Designing an antibody against an ArnR1-like winged helix protein

A glycine in a short loop between two strands is the landmark of this site, offering bare backbone to a binder beside a helix bearing charged and hydrophobic side chains. The target is an ArnR1-like winged helix-turn-helix domain-containing protein from Archaeoglobus sp., and the binder is an antibody Fv. All structures and effects on binding here are computed, and none has been checked by experiment.

Target sequence: MKAGSLASNPNKSRLMEVLLKGDMKEEELLRKIRLPQKTVESLLGELLSEGFVTLSGNVYRITEDGKKALKSLKEDAGGKRR

Starting design: VH: QVQLQESGPGLVKPSETLSLTCTVSGGSINLDDYSWGWIRQPPGKGLEWIGSIFDSGSTYYNPSLKSRVTISVDTSKNQFSLKMNSMTAADTAVYYCARGSGFLRLSSGGRNYLHFEYWGQGTLVTVSS VL: QSALTQPPSVSGAPGQRVAISCTGSSANIGKSQFVHWYQQLPRTAPKLLIYGNKVRASGVPDRFSGSQSGTSASLVITGLQPEDEADYFCQSVDSNLKAAVFGTGTKVTVL

Predicted starting complex, target first:
């Protein structure tokens, strides 16, 4: 269920990969990812709703559920190729 | 470890101005990561948000109270304050200061995540002659 | 007419499940507006319990869980304990009132 949302939108998994490298503010995310600000805000809202990231203060963090979903996505992609 | 402590008078006469201070310890208000707010609770009743100040310096107030409320910060003392004019018996309540997390976007269609992670112990303010 | 409505009270025996509803509108619960929950023990300040609809605050037992569907939210306590007897408030932001808003509050009684 949760990993399916990531498969349908690669930009979600890109954001989560960036957050794996460190917790960060939206401004830092915008500098590291080449997406329009409105798009990043929308994706973060979806990731918050899905429980893949949290926001404490103004710092975004990937959750354990998010890490599991991202790992599951990579294993499916890697294991299914010739 | 961030801690918040309210201080100010416990008794205010009708029509006078309430002035409360929240002293922050274990951290600094000049951190850019959090908001700082005031919430009140009339005895035996629910909670009402009064207003908050954000790290950008922007203040947002409950519109029902906005005309008589001012929230300010004194970074040199690591304190933030509430002033509320024209007090009445209906303003008798426990007043809490709190550190807020998340964002507040009040424009049409704006997303909001504001919640209050740490609270002071509260101070009862009675409005009576 | 409060923006977020909760039942005034719920009760359960130790070990049982109770659920607390928070009923709102599209202005204060849904895609754009997240629901948070607070526990208030007698004569104490509220304590953050759940934020972002379902994320437990640090130190909160996993018997507390939150959910949101449509314009309503729910706090569920499983394995009810005597120390859970308290008032519980939901909270969000209301885009029409332009304010953070708290629910009407629910007293949980442990029988």
């Amino acid at each position: 269920m949760k990993a399916g949302s990531l498969a349908s939108n690669p930009n979600k998994s890109r954001l989560m990969e960036v957050l794996l490298k460190g917790d960060m503010k939206e401004e830092e995310l915008l500098r590291k990812i080449r997406l329009p600000q409105k798009t990043v805000e929308s994706l973060l809202g979806e990731l918050l709703s899905e429980g893949f990231v949290t926001l404490s203060g103004n710092v975004y963090r990937i959750t354990e559920d998010g890490k599991k979903a991202l790992k599951s996505l990579k294993e499916d992609a890697g294991g299914k190729r010739r | 470890q961030v801690q918040l402590q309210e201080s100010g008078p416990g008794l205010v006469k009708p029509s006078e101005t309430l002035s409360l201070t929240c002293t922050v310890s274990g951290g600094s208000i000049n951190l850019d990561d959090y908001s700082w707010g005031w919430i009140r609770q009339p005895p035996g009743k629910g909670l009402e948000w009064i207003g908050s100040i954000f790290d950008s310096g922007s203040t947002y107030y409950n519109p029902s109270l906005k005309s008589r409320v001012t929230i300010s910060v004194d970074t040199s003392k690591n304190q933030f304050s509430l002033k509320m004019n024209s007090m009445t018996a209906a303003d008798t309540a426990v007043y809490y200061c709190a550190r807020g997390s998340g964002f507040l976007r009040l424009s049409s269609g704006g997303r909001n995540y504001l919640h209050f992670e740490y609270w002071g112990q509260g101070t009862l303010v009675t409005v009576s002659s | 007419q409060s923006a977020l409505t909760q039942p005034p009270s719920v009760s359960g025996a130790p070990g049982q499940r109770v659920a607390i509803s928070c009923t709102g509108s599209s202005a204060n619960i849904g895609k754009s507006q997240f629901v948070h929950w607070y526990q208030q023990l007698p004569r104490t300040a509220p304590k953050l319990l759940i934020y972002g609809n379902k994320v437990r605050a640090s130190g909160v037992p996993d018997r507390f869980s939150g959910s949101q569907s449509g314009t309503s939210a729910s706090l569920v306590i499983t394995g009810l304990q005597p120390e859970d007897e308290a008032d519980y408030f939901c909270q969000s932001v209301d885009s029409n009132l332009k304010a953070a808003v708290f629910g009407t509050g629910t007293k949980v009684t442990v029988l």

Antibody residues carry the prefix VH or VL and are numbered sequentially along each chain. Residues without a prefix belong to the target.

VH Gly102, in CDR-H3, makes a backbone-to-backbone hydrogen bond with the target's loop glycine, Gly57. What does VH G102I do to the strength of the complex? It is predicted to weaken it greatly, leaving no dependable binding pose. So close an approach of two backbones probably leaves no room for a branched side chain.

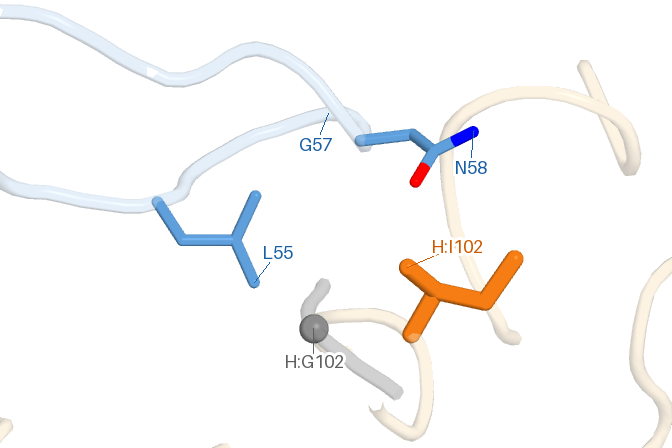
VH G102I near Leu55, Gly57 and Asn58, with the old side chain gray, the new one orange and target residues blue. In every panel, a dashed line is a polar contact in that particular model; some don't hold up in repeat predictions, and the text doesn't count them.

VH Tyr34, in CDR-H1, rests against Gly57. Is binding gained or reduced with VH Y34V? Predicted binding is sharply reduced, and the antibody cannot be placed reliably. A flat ring can cover a glycine's exposed backbone, which the shorter valine may fail to reach.

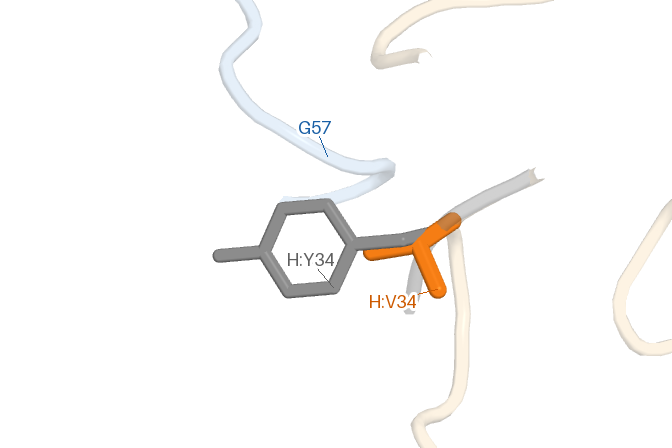
VH Y34V, overlaid on the earlier design's pose, beside Gly57.

VH Asp55, in CDR-H2, grazes Asn58, while VL Phe34, in CDR-L1, lies against Leu48 and Ser49 on the helix. Would the VH D55F + VL F34P variant outcompete the starting design? No, it is expected to lose, and its pose is uncertain. Proline may distort CDR-L1, but either substitution could be responsible.

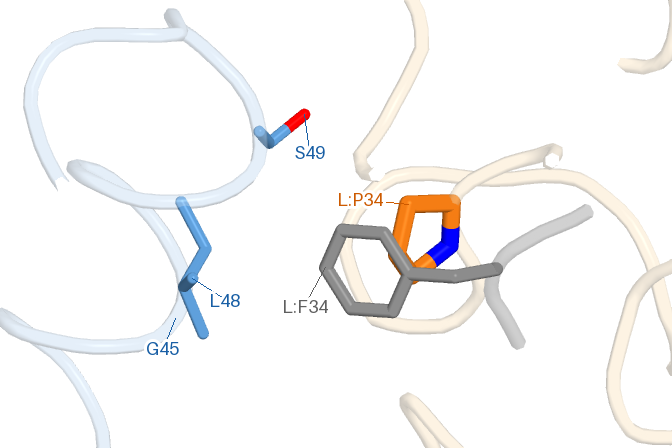
VL F34P beside Gly45, Leu48 and Ser49.

VH Tyr34 covers Gly57, and VH Ser101, in CDR-H3, touches Ser56 and hydrogen-bonds to the Gly57 backbone. What does VH Y34T + VH S101T do to the complex? It weakens the modelled complex severely, and no clear pose emerges. Losing the ring, crowding the loop with an extra methyl group, or both could explain this.

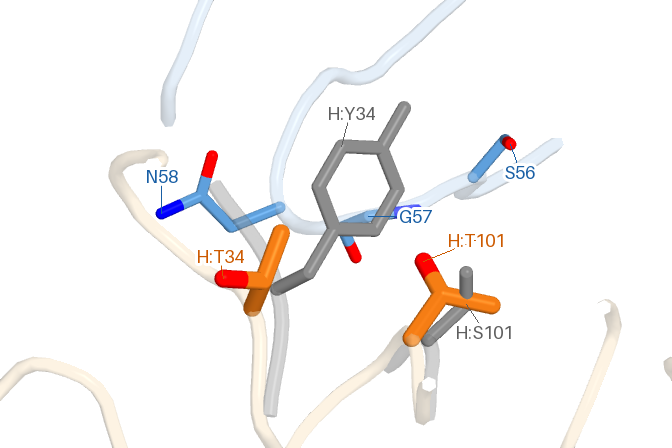
VH Y34T + VH S101T, overlaid on the earlier design's pose, near Ser56, Gly57 and Asn58.

VH Asp33, in CDR-H1, forms a salt bridge with Lys25 and a backbone hydrogen bond with Asn58, while VL Phe34 meets Leu48 and Ser49. Is binding gained or reduced with VH D33I + VL F34L? A gain is predicted, and this becomes the best design so far, the base for what follows. VH Ile33 gives up the salt bridge but keeps the backbone bond, and VL Leu34 still meets Leu48. In CDR-H3, VH Arg105 adds a salt bridge to Glu41 and VH Phe103 reaches Asn58 and Tyr60, although VH Tyr113 leaves Leu55. The pair may let CDR-H3 seat better, but neither substitution can be credited alone.

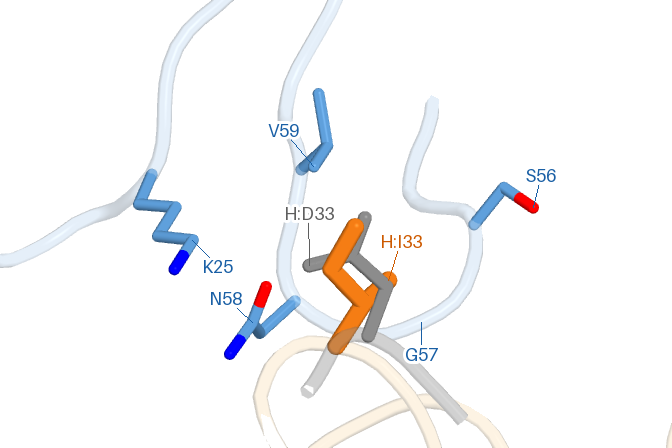
VH D33I with Lys25 and the stretch from Ser56 to Val59.

VH Ile33 bonds to the Asn58 backbone, and VH Arg105 bridges Glu26 and Glu41. Would VH I33D + VH R105L outcompete the best design so far? No, it is predicted to lose badly, with no settled pose. Leucine cannot pair with the glutamates, a plausible cause, though the restored aspartate may contribute.

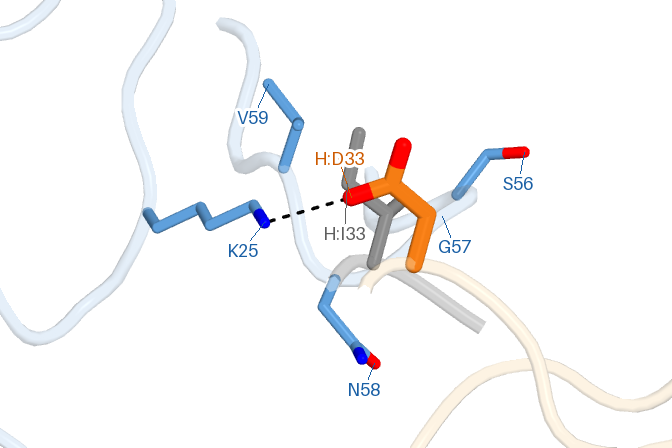
VH I33D near Lys25, Asn58 and Val59.

VL Tyr51, a framework residue, lies against Leu55 and hydrogen-bonds to its backbone. What does VL Y51R do to the strength of the complex? It strengthens the computed complex and is carried forward. The arginine only brushes Thr54, so its own contacts do not explain the gain. VH Ile33 now meets Val59, VH Tyr113 regains Leu55 while leaving Gly45, and VH Phe103 releases Asn58 and Tyr60. Replacing the tyrosine may let the interface settle differently along the strands.

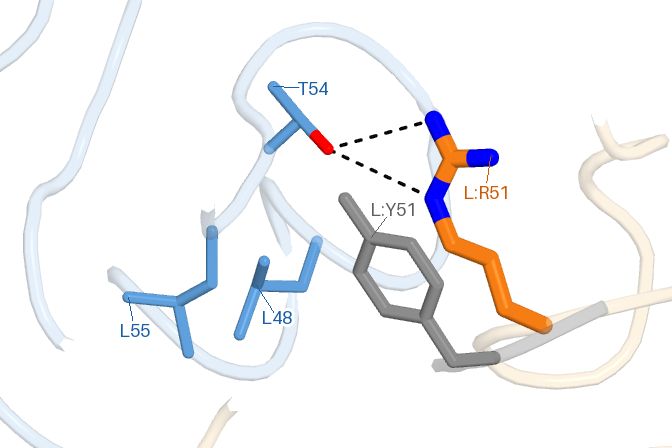
VL Y51R with Leu48, Thr54 and Leu55.

VH Arg105 pairs with both Glu26 and Glu41 and lies along the latter. Is binding gained or reduced with VH R105Y? It is greatly reduced in the prediction, which yields no trustworthy pose. Tyrosine offers length and a hydroxyl, but this acidic patch probably needs a positive charge.

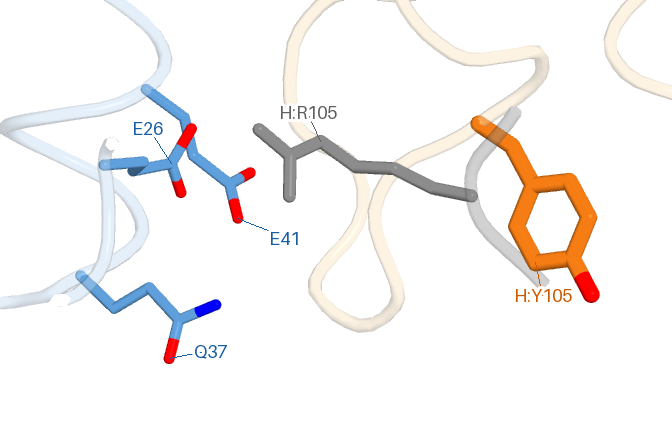
VH R105Y, overlaid on the earlier design's pose, near Glu26, Gln37 and Glu41.

VH Ser101 now sits against Gly57 and hydrogen-bonds to its backbone. Would the VH S101E variant outcompete the best design so far? No, it is expected to fall far behind. Glutamate only skims Leu55, Ser56 and Gly57. VL Asn53 gains a hydrogen bond to Ser49, but VH Asp32 loses a salt bridge to Lys25, VH Ile33 leaves Val59 and VH Phe103 leaves Leu55. The longer, charged side chain seems to pry VH from the loop.

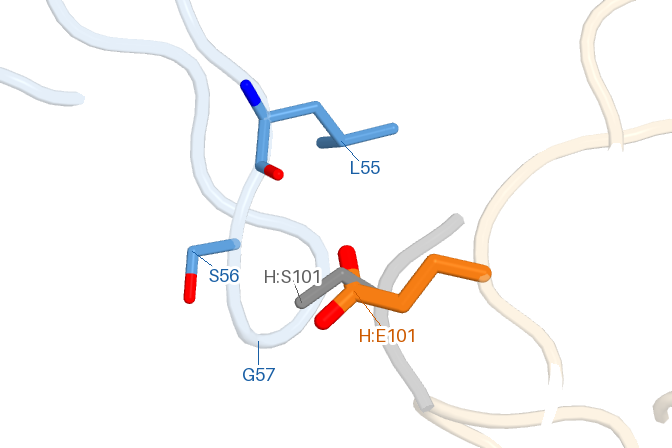
VH S101E beside Leu55, Ser56 and Gly57.

VH Ile33 contacts Asn58 and Val59, while VH Arg111, in CDR-H3, lies against Glu41 and Ser42 and hydrogen-bonds to the serine. What does VH I33D + VH R111L do to the complex? It is predicted to weaken it. The aspartate recovers the Lys25 salt bridge and the leucine meets Gly45, with further contacts appearing at Gly51, Leu55 and Ser56. However, VH Asp32 loses its own bridge to Lys25, and VH Gly102 its bond to Gly57. A looser hold on the loop may outweigh the additions, though the two substitutions cannot be separated.

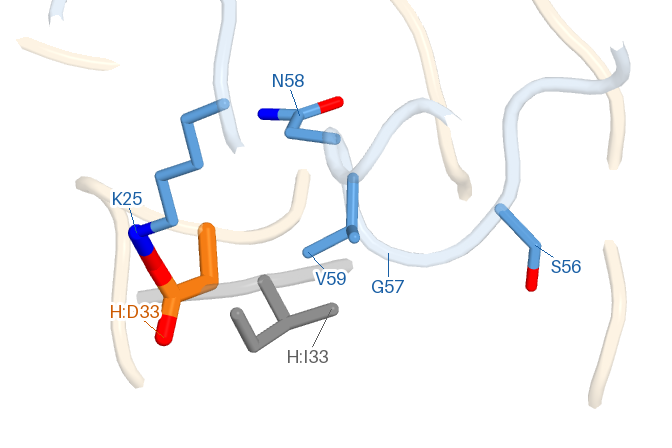
VH I33D with Lys25 and residues Ser56 through Val59.

VH Ser101 tucks against Gly57 and bonds to its backbone. Is binding gained or reduced with VH S101I? Modelled binding drops steeply, and the pose is unresolved. Isoleucine removes the hydroxyl and adds bulk where space appears scarce.

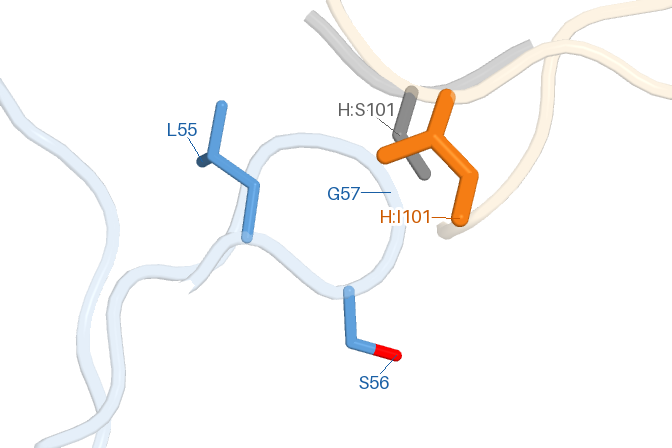
VH S101I near Leu55, Ser56 and Gly57.

VH Arg105 holds its salt bridges to Glu26 and Glu41. Would VH R105L on its own outcompete the best design so far? No, it is predicted to lose by a wide margin. Leucine finds no lasting contact, the antibody shifts, and VH Arg111 no longer rests on Ser42. This substitution alone could therefore account for the earlier loss with VH I33D + VH R105L, and the salt bridges probably help anchor the pose.

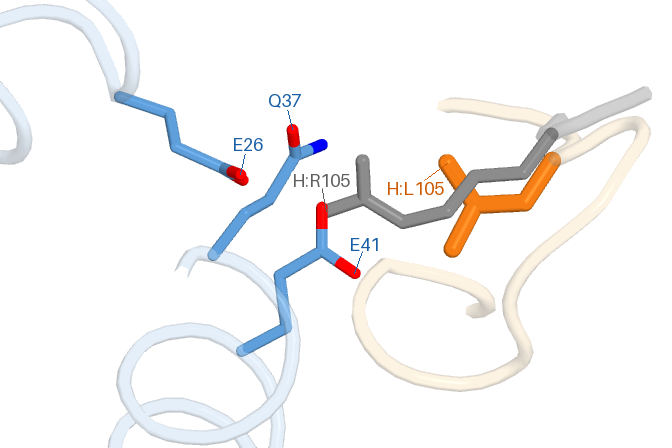
VH R105L with Glu26, Gln37 and Glu41.

What does VH R105H, which puts a polar ring in place of the same glutamate-bound arginine, do to the complex? It weakens it greatly in the computed ranking. Histidine makes no consistent contact, and VH Arg111 moves its packing from Ser42 to Gly45. Shorter and mostly uncharged at neutral pH, histidine likely lacks both the reach and the charge required.

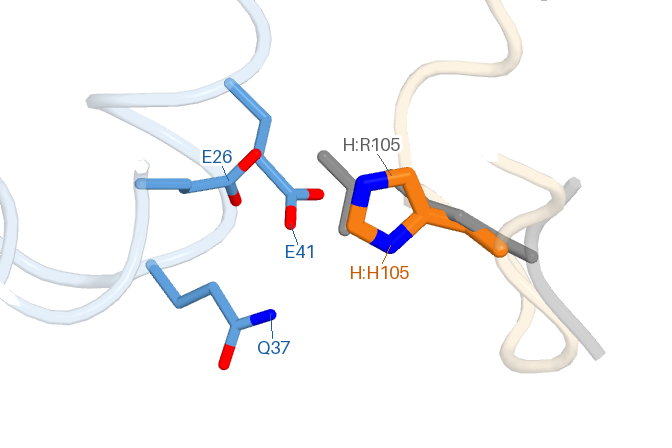
VH R105H with Glu26, Gln37 and Glu41.

VH Ile33 meets Asn58 and Val59, and VH Arg111 meets Glu41 and Ser42. Is binding gained or reduced with VH I33S + VH R111N? A large reduction is predicted. Serine keeps the Asn58 backbone bond and touches Gly57 instead of Val59, while asparagine bonds to the Glu41 backbone. Despite new contacts at Gly51 and Ser56, the VH Asp32 salt bridge and the VH Gly102 bond both disappear. Together, the substitutions again seem to loosen the grip on the loop.

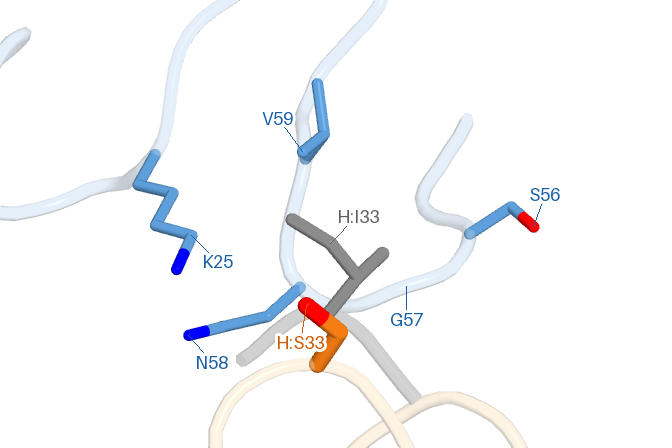
VH I33S near Lys25, Gly57, Asn58 and Val59.

VH Ile33 bonds to Asn58 through its backbone and leans on Val59. Would the VH I33K variant outcompete the best design so far? No, it is expected to lose. Lysine keeps both contacts and adds Ser56, so the contacts do not explain the decline. A hydrophobic side chain may simply suit Val59 better, and a positive charge near Lys25 may carry a cost.

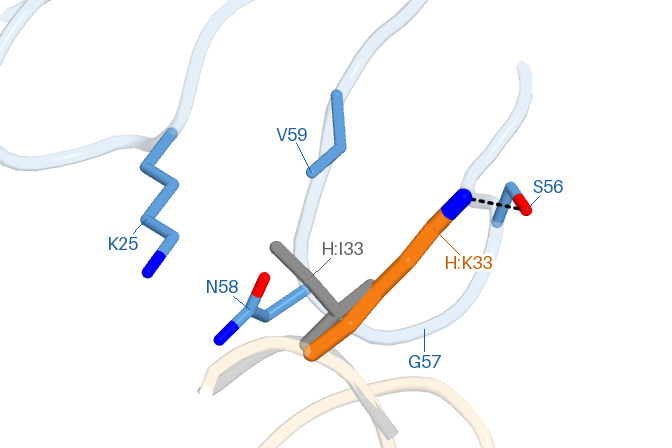
VH I33K near Lys25, Ser56, Asn58 and Val59.

VH Ser101 is hydrogen-bonded to the Gly57 backbone. What does VH S101D do to the strength of the complex? It is predicted to weaken it severely. Aspartate bonds to both Ser56 and Gly57, and VL Arg51 gains a bond to the Leu55 backbone. Yet VH Ile33 loses Asn58 and Val59, and VH Asp32 loses its salt bridge. Accommodating even a modestly larger, charged group appears to displace CDR-H1.

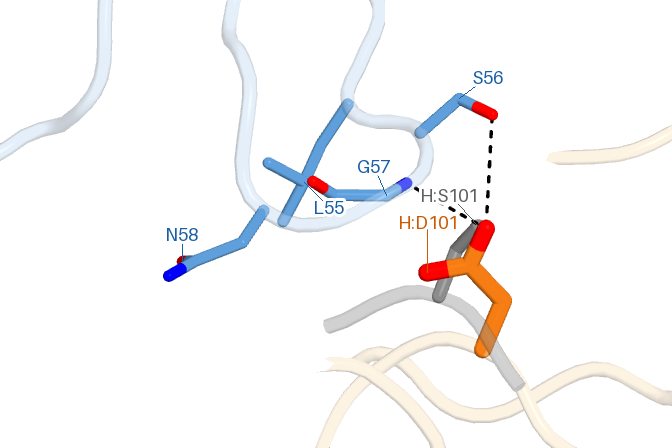
VH S101D beside residues Leu55 through Asn58.

VH Ser101 holds Gly57, whereas VL Arg51 has only a glancing contact with Thr54. Is binding gained or reduced with VH S101V + VL R51G? Computed binding is much reduced, with no convincing pose. The result fits the other losses on replacing this serine, although a glycine in the framework could also do harm.

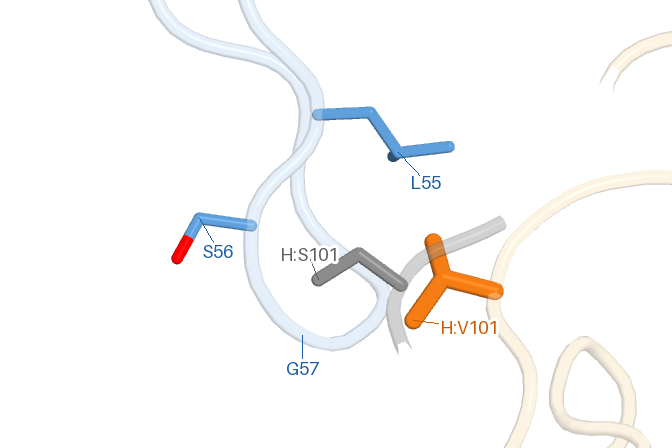
VH S101V near Leu55, Ser56 and Gly57.

VL Val55, in CDR-L2, rests against Gly51. Would the VL V55P variant outcompete the best design so far? Yes, it is predicted to, and the substitution is kept. Proline sits against Ser49, which VL Leu34 ceases to touch, and VH Arg111 trades packing against Ser42 for a backbone hydrogen bond with Glu41. Proline may stiffen CDR-L2 in a shape that suits the end of the helix.

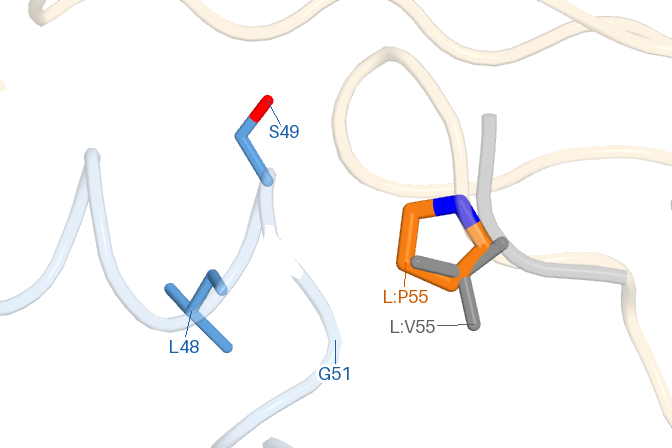
VL V55P with Leu48, Ser49 and Gly51.

The best design overall is VH D33I + VL F34L + VL Y51R + VL V55P. It is predicted to bind far better than the starting design, and its interface is modelled with confidence.

Final sequence: VH: QVQLQESGPGLVKPSETLSLTCTVSGGSINLDIYSWGWIRQPPGKGLEWIGSIFDSGSTYYNPSLKSRVTISVDTSKNQFSLKMNSMTAADTAVYYCARGSGFLRLSSGGRNYLHFEYWGQGTLVTVSS VL: QSALTQPPSVSGAPGQRVAISCTGSSANIGKSQLVHWYQQLPRTAPKLLIRGNKPRASGVPDRFSGSQSGTSASLVITGLQPEDEADYFCQSVDSNLKAAVFGTGTKVTVL

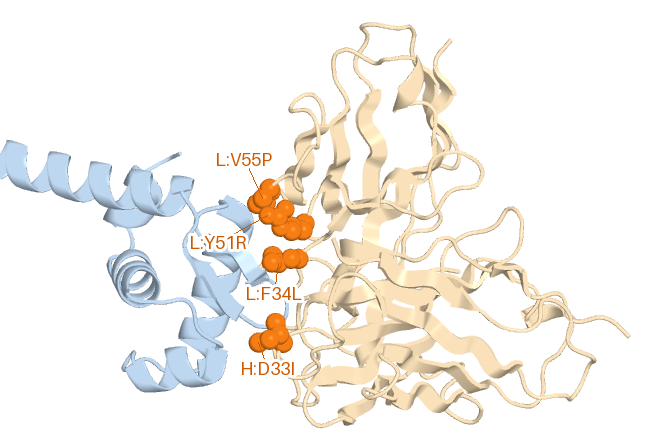
The whole final complex, with the target pale blue, the binder pale orange and side chains that differ from the start as orange spheres.

The predictions favor a binder that fits closely around the Gly57 loop. That means glycine at VH 102 for the backbone bond, a small serine at VH 101 and the tyrosine ring at VH 34. Alongside them, VH Asp32 pairs with Lys25, and hydrophobic VH Ile33 covers Val59 while its backbone binds Asn58. The second anchor is the long, positive VH Arg105 between Glu26 and Glu41. VH Arg111 also engages Glu41, though its contribution is never tested alone. Around Leu48, Ser49 and Leu55, the favored design presents nonpolar surfaces from VH Tyr113, VL Leu34 and VL Pro55, and arginine is preferred to tyrosine at VL 51 despite making little contact.

The predictions argue against larger side chains at VH 101 or VH 102, small ones at VH 34, lysine at VH 33 and uncharged replacements at VH 105. Extra contacts elsewhere do not appear to repay a loosened hold on the backbone of Gly57 and Asn58.